# Editing a nanobody against a flavodoxin-like protein

A helical lysine, directly beside an oppositely charged aspartate, distinguished the site examined here on a flavodoxin-like domain-containing protein from TACK group archaea. The binder was a 115-residue nanobody. Binding was never measured, and all structures and outcomes came from computational prediction.

Target sequence: MDAAISSSRQALESRALRKVLVVYYSRTGTTKKVAETIAQALGCDVEEVIDTKDRSGLIGWLRSGRDAASRKLTTIEKTKNRPETYDVVVIGTPVWNGKASTPIMTYVSQYKDLFKEVAFFCTHDGSGEGALRDLETLCGKKPLATLALRRKQEVATGEYVGKAKRFASKVAG

Starting nanobody: QLQLVESGGGLVQAGGSMRLSCAASRNSDIVSTGWHRQAPGKQRELVAKIFIDGEIYADSVKGRFTISRDNTKNTVYLQMNSLKVEDTAVYYCAAHNLKYLKDYWGQGTQVTVSS

Predicted starting complex, target first:
């Protein structure tokens, strides 16, 4: 009994020591809510990607969809966390025109070669499959876990929380 | 088809310097170009990468290596100073095309640092 309990405790303690960074972009706060829930569940550092391009309002919404569809890059502010110092980088994005957001594609294209393990989540109005596929293809790595959440039906209602905690558990191991 | 041509590798004594070059046949839709290296028995690792508005370096080479670009020649350089024996590796140039989500790789050039 002591040996079996000790082995199980050592396995749990090893997983609790995994260092995670949650990196996200959020235009209107929806993705931010999810990122904060995941980071709180993991007790980990969080990085908000700051886009220098104005994306507010109806014009910003239309521009964001067009930029994502054409796979344009943007300029992002210098990030404060070094992704190479983490065991897992969790990437969170809103879905724009079926794709990962331009600020997140910019961040990932800059830093993907420094990631060890990755996991992805997205917030969407119709489907997250394109965004998750873009992130996997760009990173060249199979993610530890993925999560796609409906903006209105799941995030706005608070019903996403259970899914976010289960996703966090998979990231933690 | 994007093609990358590397040059500049060879043998150098520890403490010495060397410059690698990576010439690209075209530059449309290239969002980054960089250098990776693979030492015997190890996984390929990033050394340095240059974007339109910045660069990043692996910790092991910061302060010793400098990446730069000459857009008129579609060429990216890696200036390697204060070379150490542990810098010995095959160095690969890589360019990323975001439009097609594809990396293009050169053939690699051997850098050998002797003590």
């Amino acid at each position: 009994m002591d040996a079996a309990i000790s082995s199980s405790r050592q396995a749990l303690e090893s997983r609790a020591l995994r260092k995670v960074l949650v990196v996200y972009y959020s235009r209107t706060g929806t993705t931010k809510k999810v990122a904060e829930t995941i980071a709180q569940a993991l007790g980990c550092d969080v990085e908000e990607v700051i886009d220098t391009k104005d994306r507010s309002g109806l014009i910003g919404w239309l521009r964001s969809g067009r930029d994502a569809a054409s796979r344009k890059l943007t300029t992002i502010e210098k990030t404060k966390n070094r992704p190479e110092t983490y065991d897992v980088v969790v990437i969170g994005t809103p879905v724009w025109n079926g794709k990962a957001s331009t600020p997140i594609m910019t961040y990932v294209s800059q830093y993907k070669d420094l990631f060890k393990e990755v996991a992805f989540f997205c917030t969407h109005d119709g489907s997250g499959e394109g965004a998750l596929r873009d992130l996997e293809t760009l990173c060249g790595k199979k993610p530890l876990a993925t999560l796609a959440l409906r903006r209105k039906q799941e995030v706005a209602t608070g019903e996403y929380v259970g899914k976010a905690k289960r996703f966090a558990s998979k990231v933690a191991g | 088809q994007l093609q990358l041509v590397e040059s500049g590798g060879g043998l150098v004594q520890a403490g010495g310097s060397m410059r690698l070059s990576c010439a690209a046949s075209r530059n449309s839709d290239i969002v980054s170009t960089g250098w990776h290296r693979q030492a015997p028995g190890k996984q390929r690792e990033l050394v340095a990468k240059i974007f339109i508005d910045g660069e990043i370096y692996a910790d092991s080479v910061k302060g010793r290596f400098t990446i730069s670009r000459d857009n008129t020649k579609n060429t990216v350089y890696l200036q390697m100073n204060s070379l150490k024996v542990e810098d010995t590796a095959v160095y690969y140039c890589a360019a990323h095309n975001l439009k097609y989500l594809k990396d293009y790789w050169g053939q690699g050039t051997q850098v050998t640092v002797s003590s």

Residues were numbered sequentially along each chain, without an antibody numbering scheme. Each mutant was made from and compared with the working design, the best obtained up to that point. The starting nanobody could not be placed reliably on the target.

## 1. Position 103

At first pass, glutamate in place of Asp103 in the binder's CDR3 loop seemed to hurt predicted binding. Neither version had a dependable pose, so contacts could not explain the cost of the longer acid. Asp103 was retained.

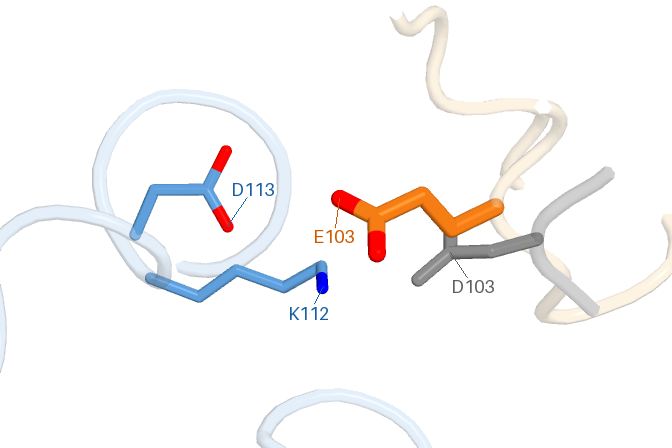
Glutamate in place of Asp103, with the old side chain gray, the new one orange, and target Lys112 and Asp113 blue. The close-ups each come from a single predicted structure, whose polar contacts are dashed; some don't hold up in repeat predictions, and the text doesn't count them.

## 2. Positions 98 and 103

With aspartate in place of Leu98 and glutamine in place of Asp103, both in CDR3, predicted affinity stood below that of the working design. Placement remained uncertain, and neither edit could be blamed individually. Both were dropped.

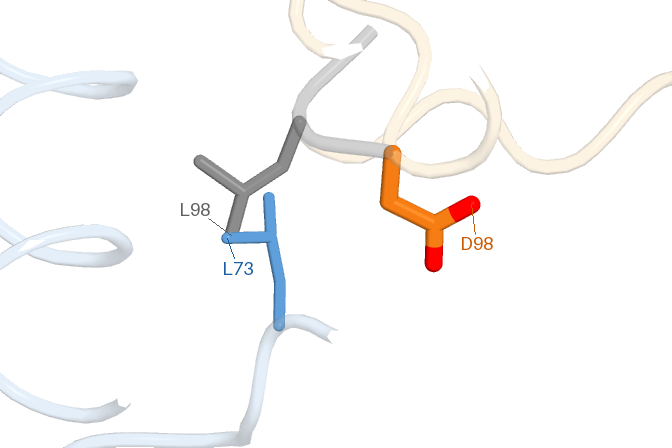
Aspartate in place of Leu98, with target Leu73 and the old binder laid onto the new pose.

## 3. Position 98

For isoleucine in place of CDR3 Leu98, the prediction was that binding went sharply up. The nanobody now adopted a well-defined pose, with Ile98 against target Leu73. Isoleucine is the same size as leucine but branches nearer the backbone, so shape probably made the difference at this hydrophobic contact. This mutant became the working design.

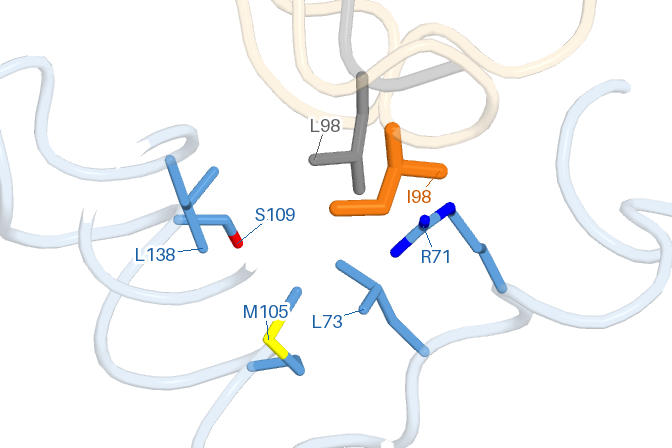
Isoleucine in place of Leu98, with target Arg71, Leu73 and Met105.

## 4. Positions 97 and 98

The binder with aspartate in place of Asn97 and phenylalanine in place of Ile98 was a far weaker predicted hit than the working design. In CDR3, Asn97 had lacked a steady partner, while Ile98 had rested on target Leu73. The mutant lost its reliable pose, perhaps through added charge, added bulk or both, and was discarded.

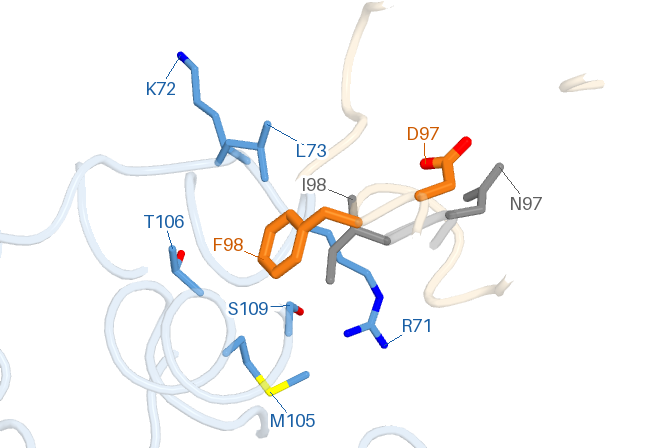
Aspartate in place of Asn97 and phenylalanine in place of Ile98, with target Arg71, Leu73 and Ser109.

## 5. Position 96

With tyrosine in place of CDR3 His96, modelled binding deteriorated relative to the working design. Histidine had lain against target Lys112 and Leu138. Tyrosine kept both and reached target Ser109, but binder Leu101 lost contact with target Asp134. The larger ring may have displaced the loop. His96 stayed.

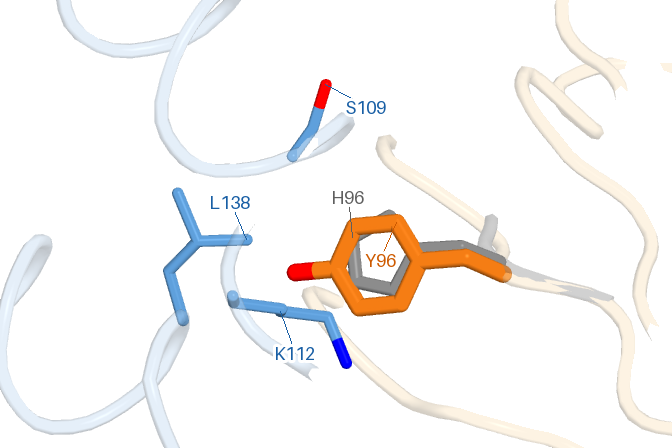
Tyrosine in place of His96, with target Ser109, Lys112 and Leu138.

## 6. Position 29

According to the model, isoleucine in place of CDR1 Asp29 likely diminished binding greatly. Neither side chain touched the target consistently. Elsewhere, binder Lys49 came near the similarly charged target Lys112, suggesting an indirect penalty, although local contacts offered no explanation. The edit was rejected.

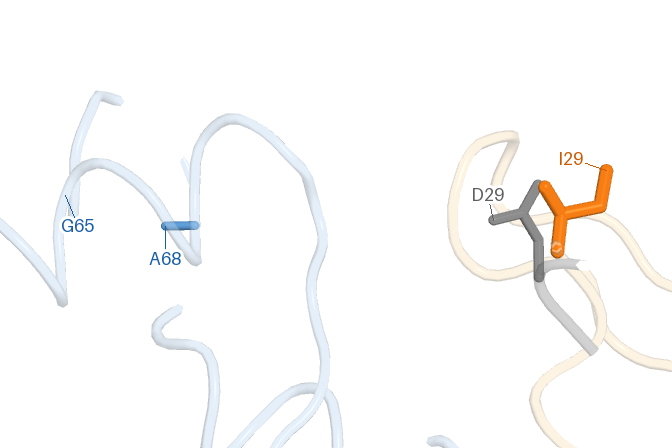
Isoleucine in place of Asp29, with target Gly65 and Ala68.

## 7. Positions 28 and 101

Glutamine in place of CDR1 Ser28, together with isoleucine in place of CDR3 Leu101, seemed about neutral for predicted binding. Position 28 had no steady contact in either form. Position 101 kept target Arg71 and Thr137 but exchanged Asp134 for Leu138, while binder His96 lost target Lys112. These shifts may have roughly balanced, and neither edit was kept.

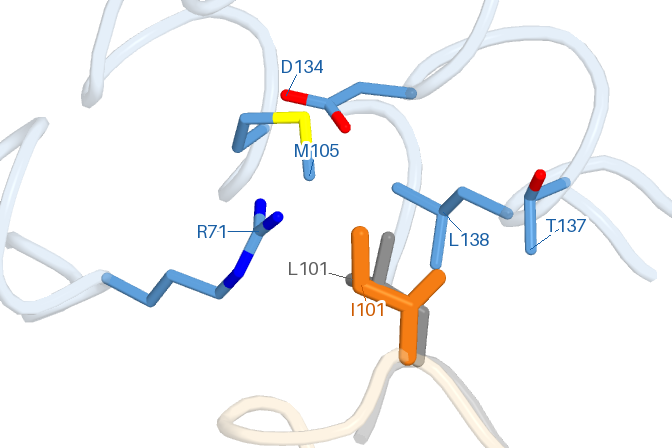
Isoleucine in place of Leu101, with target Arg71, Asp134, Thr137 and Leu138.

## 8. Positions 53 and 96

With tyrosine in place of both CDR2 Asp53 and CDR3 His96, computed affinity stood far below that of the working design. Asp53 had grazed target Thr75, Ile76 and Gln110, and His96 had met target Lys112 and Leu138. The discarded mutant could not be placed reliably. Tyr96 alone had cost less, suggesting that Tyr53 added to the damage.

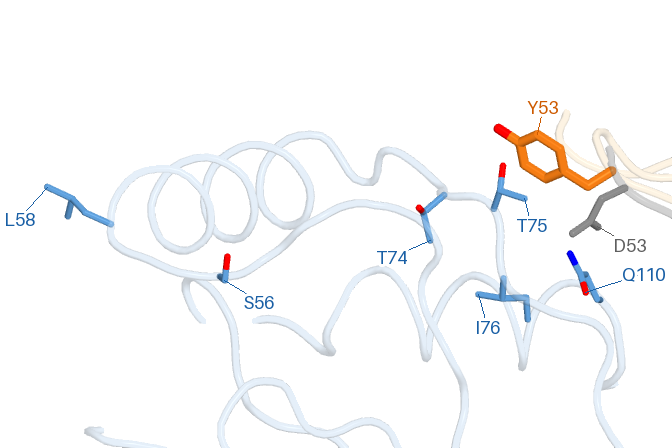
Tyrosine in place of Asp53, with target Thr75, Ile76 and Gln110.

## 9. Position 53

For leucine in place of CDR2 Asp53, predicted binding was sharply down. Aspartate's glancing contacts gave way to firmer packing against target Thr75 alone, but binder Lys49 again approached target Lys112. As in mutant 6, removing an acid may have upset the charge balance at the interface. Asp53 remained.

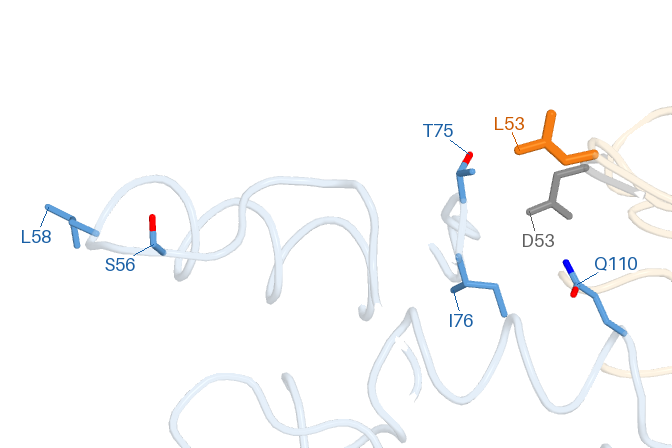
Leucine in place of Asp53, with target Thr75, Ile76 and Gln110.

## 10. Positions 32 and 52

The binder with threonine in place of CDR1 Ser32 and aspartate in place of CDR2 Ile52 was a stronger predicted hit than the working design. Serine had brushed target Ser109, and threonine lightly touched Gln110 as well. Position 52 had no steady partner before or after. These small differences did not explain the gain or single out either edit. Both were carried forward.

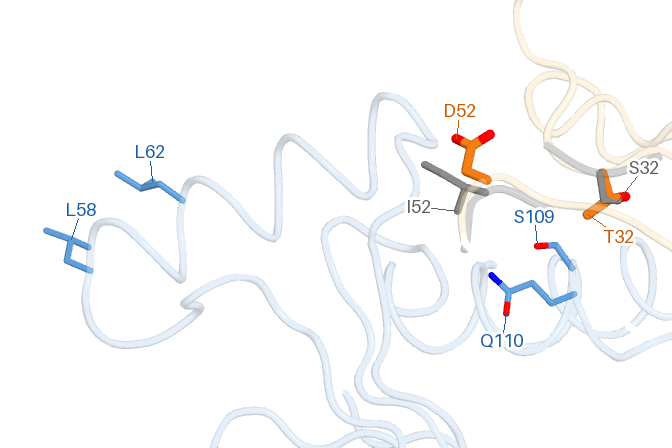
Threonine in place of Ser32 and aspartate in place of Ile52, with target Leu58, Leu62, Ser109 and Gln110.

## 11. Positions 31 and 98

With alanine in place of CDR1 Val31 and phenylalanine in place of CDR3 Ile98, expected binding deteriorated. Both original residues had pressed against target Leu73. Alanine only skimmed target Leu73 and Ser109, whereas phenylalanine kept Leu73 and added target Arg71. Binder Thr32 and Leu101 also gained packing against target Gln110 and Met105, respectively. The new contacts brought no net benefit, and the pair was dropped.

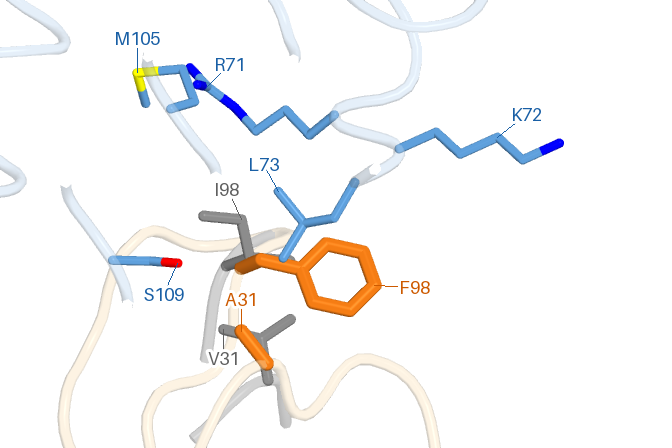
Alanine in place of Val31 and phenylalanine in place of Ile98, with target Arg71, Leu73 and Ser109.

## 12. Position 31

By the model's account, alanine in place of binder Val31 likely had little effect on binding. Packing against target Leu73 again dwindled to a light touch on Leu73 and Ser109. That tolerance pointed to Phe98 as the likelier liability in mutant 11. Val31 was retained.

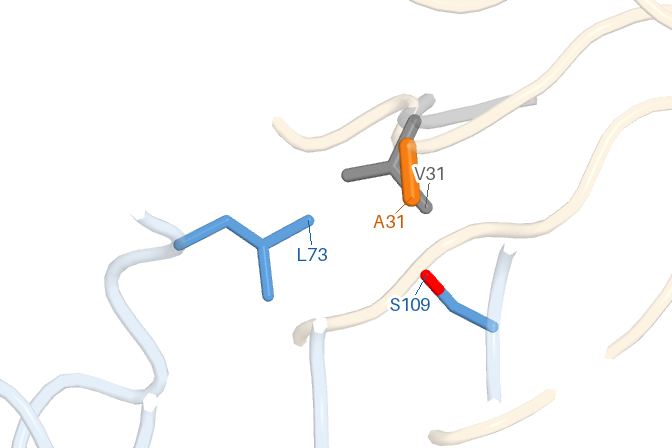
Alanine in place of Val31, with target Leu73 and Ser109.

## 13. Position 96

Tried on the updated working design, tyrosine in place of binder His96 seemed to hurt predicted binding. Both rings contacted target Lys112 and Leu138. One like-charge pairing, binder Asp103 with target Asp113, disappeared, but another arose between binder Lys49 and target Lys112. The repeated decline suggested that tyrosine fitted poorly here, and it was not adopted.

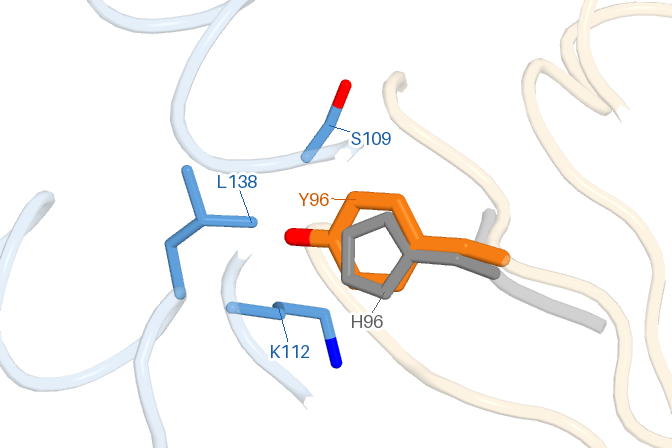
Tyrosine in place of His96, with target Ser109, Lys112 and Leu138.

## 14. Position 96

With leucine in place of binder His96, predicted affinity stood far above that of the working design. Leucine preserved the contacts with target Lys112 and Leu138 and added Ser109. Tyrosine had also reached Ser109 in mutant 5, so that contact alone was an unlikely cause. An aliphatic side chain probably suited Leu138 and the hydrocarbon stem of Lys112 better than either polar ring. The edit was kept.

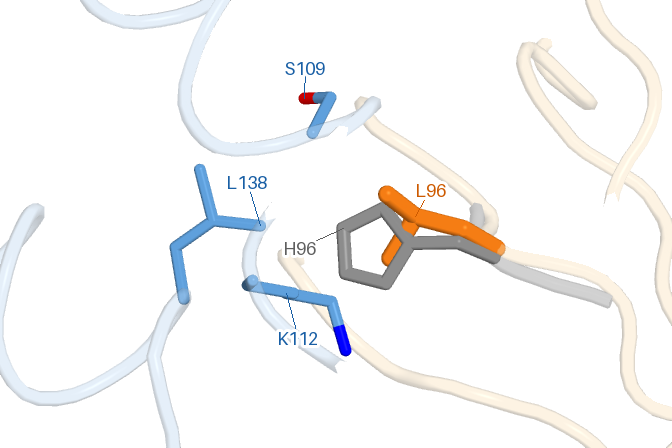
Leucine in place of His96, with target Ser109, Lys112 and Leu138.

## 15. Position 101

For glutamate in place of CDR3 Leu101, computed binding was steeply down. Leucine had nestled against target Arg71, Asp134 and Thr137, whereas the mutant had no trustworthy pose. Although glutamate could in principle pair with Arg71, partly burying a charge near Asp134 probably cost more. Leu101 stayed.

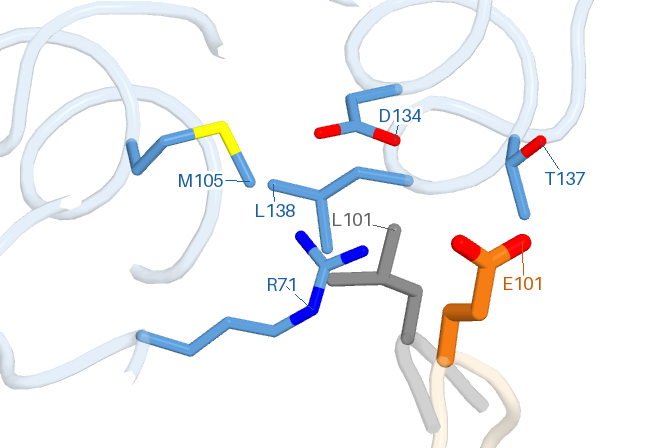
Glutamate in place of Leu101, laid onto the earlier design's pose, with target Arg71, Asp134 and Thr137.

## 16. Position 49

The binder with histidine in place of CDR2 Lys49 was a far weaker predicted hit than the working design. Lysine had hydrogen-bonded to the backbone of target Ser109 and Gln110 and formed a salt bridge with target Asp113. Histidine, shorter and mostly uncharged, presumably could not sustain this network, and the pose became uncertain. Lys49 was retained.

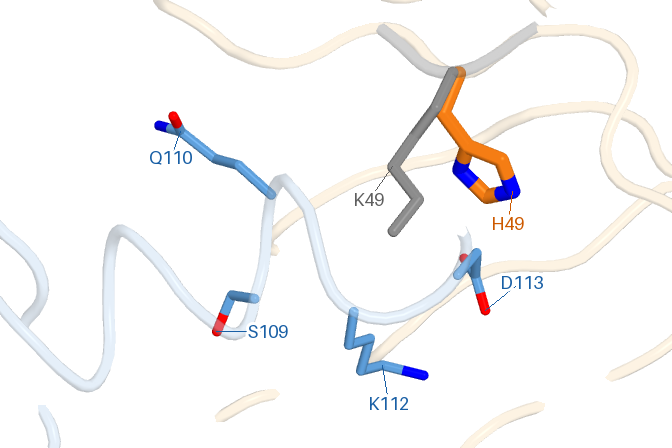
Histidine in place of Lys49, laid onto the earlier design's pose, with target Ser109, Gln110, Lys112 and Asp113.

## The final design and the target's preferences

Mutant 14 was the best design overall, with predicted binding far better than at the start and a confidently modelled interface. It carried threonine in place of Ser32, aspartate in place of Ile52, leucine in place of His96 and isoleucine in place of Leu98.

Final nanobody: QLQLVESGGGLVQAGGSMRLSCAASRNSDIVTTGWHRQAPGKQRELVAKIFDDGEIYADSVKGRFTISRDNTKNTVYLQMNSLKVEDTAVYYCAALNIKYLKDYWGQGTQVTVSS

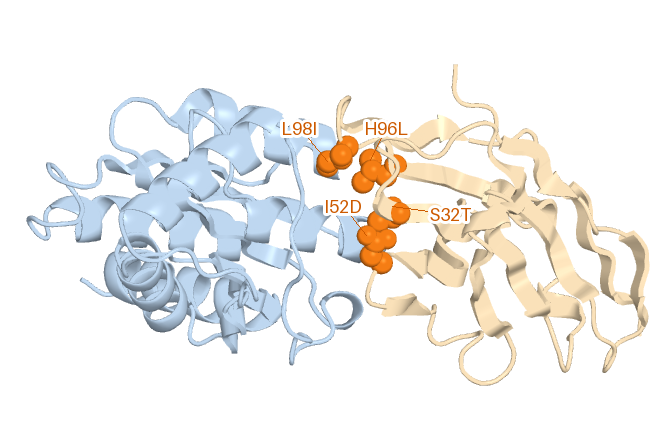
The final complex, with the target pale blue, the binder pale orange and side chains that differ from the start as orange spheres.

The predictions favored three aliphatic side chains in CDR3: leucine at 96 against target Ser109, Lys112 and Leu138; isoleucine at 98 against target Leu73; and leucine at 101 against target Arg71, Asp134 and Thr137, where isoleucine also appeared tolerable. In CDR2, they favored a long, positive lysine at 49, reaching the target backbone and Asp113.

Binder Leu46, Phe51 and Ile56 added packing along the target helix spanning Gln110 to Leu114, and binder Asp59 formed a salt bridge with target Arg82, but these positions were never varied. Binder Asp103 paired with target Lys112, while binder position 31 tolerated a smaller side chain.

On the binder, the predictions argued against tyrosine at 96, leucine and probably phenylalanine at 98, glutamate at 101 and histidine at 49. They also disfavored hydrophobic replacements for binder Asp29 and Asp53, even though those acids had made little direct contact when edited.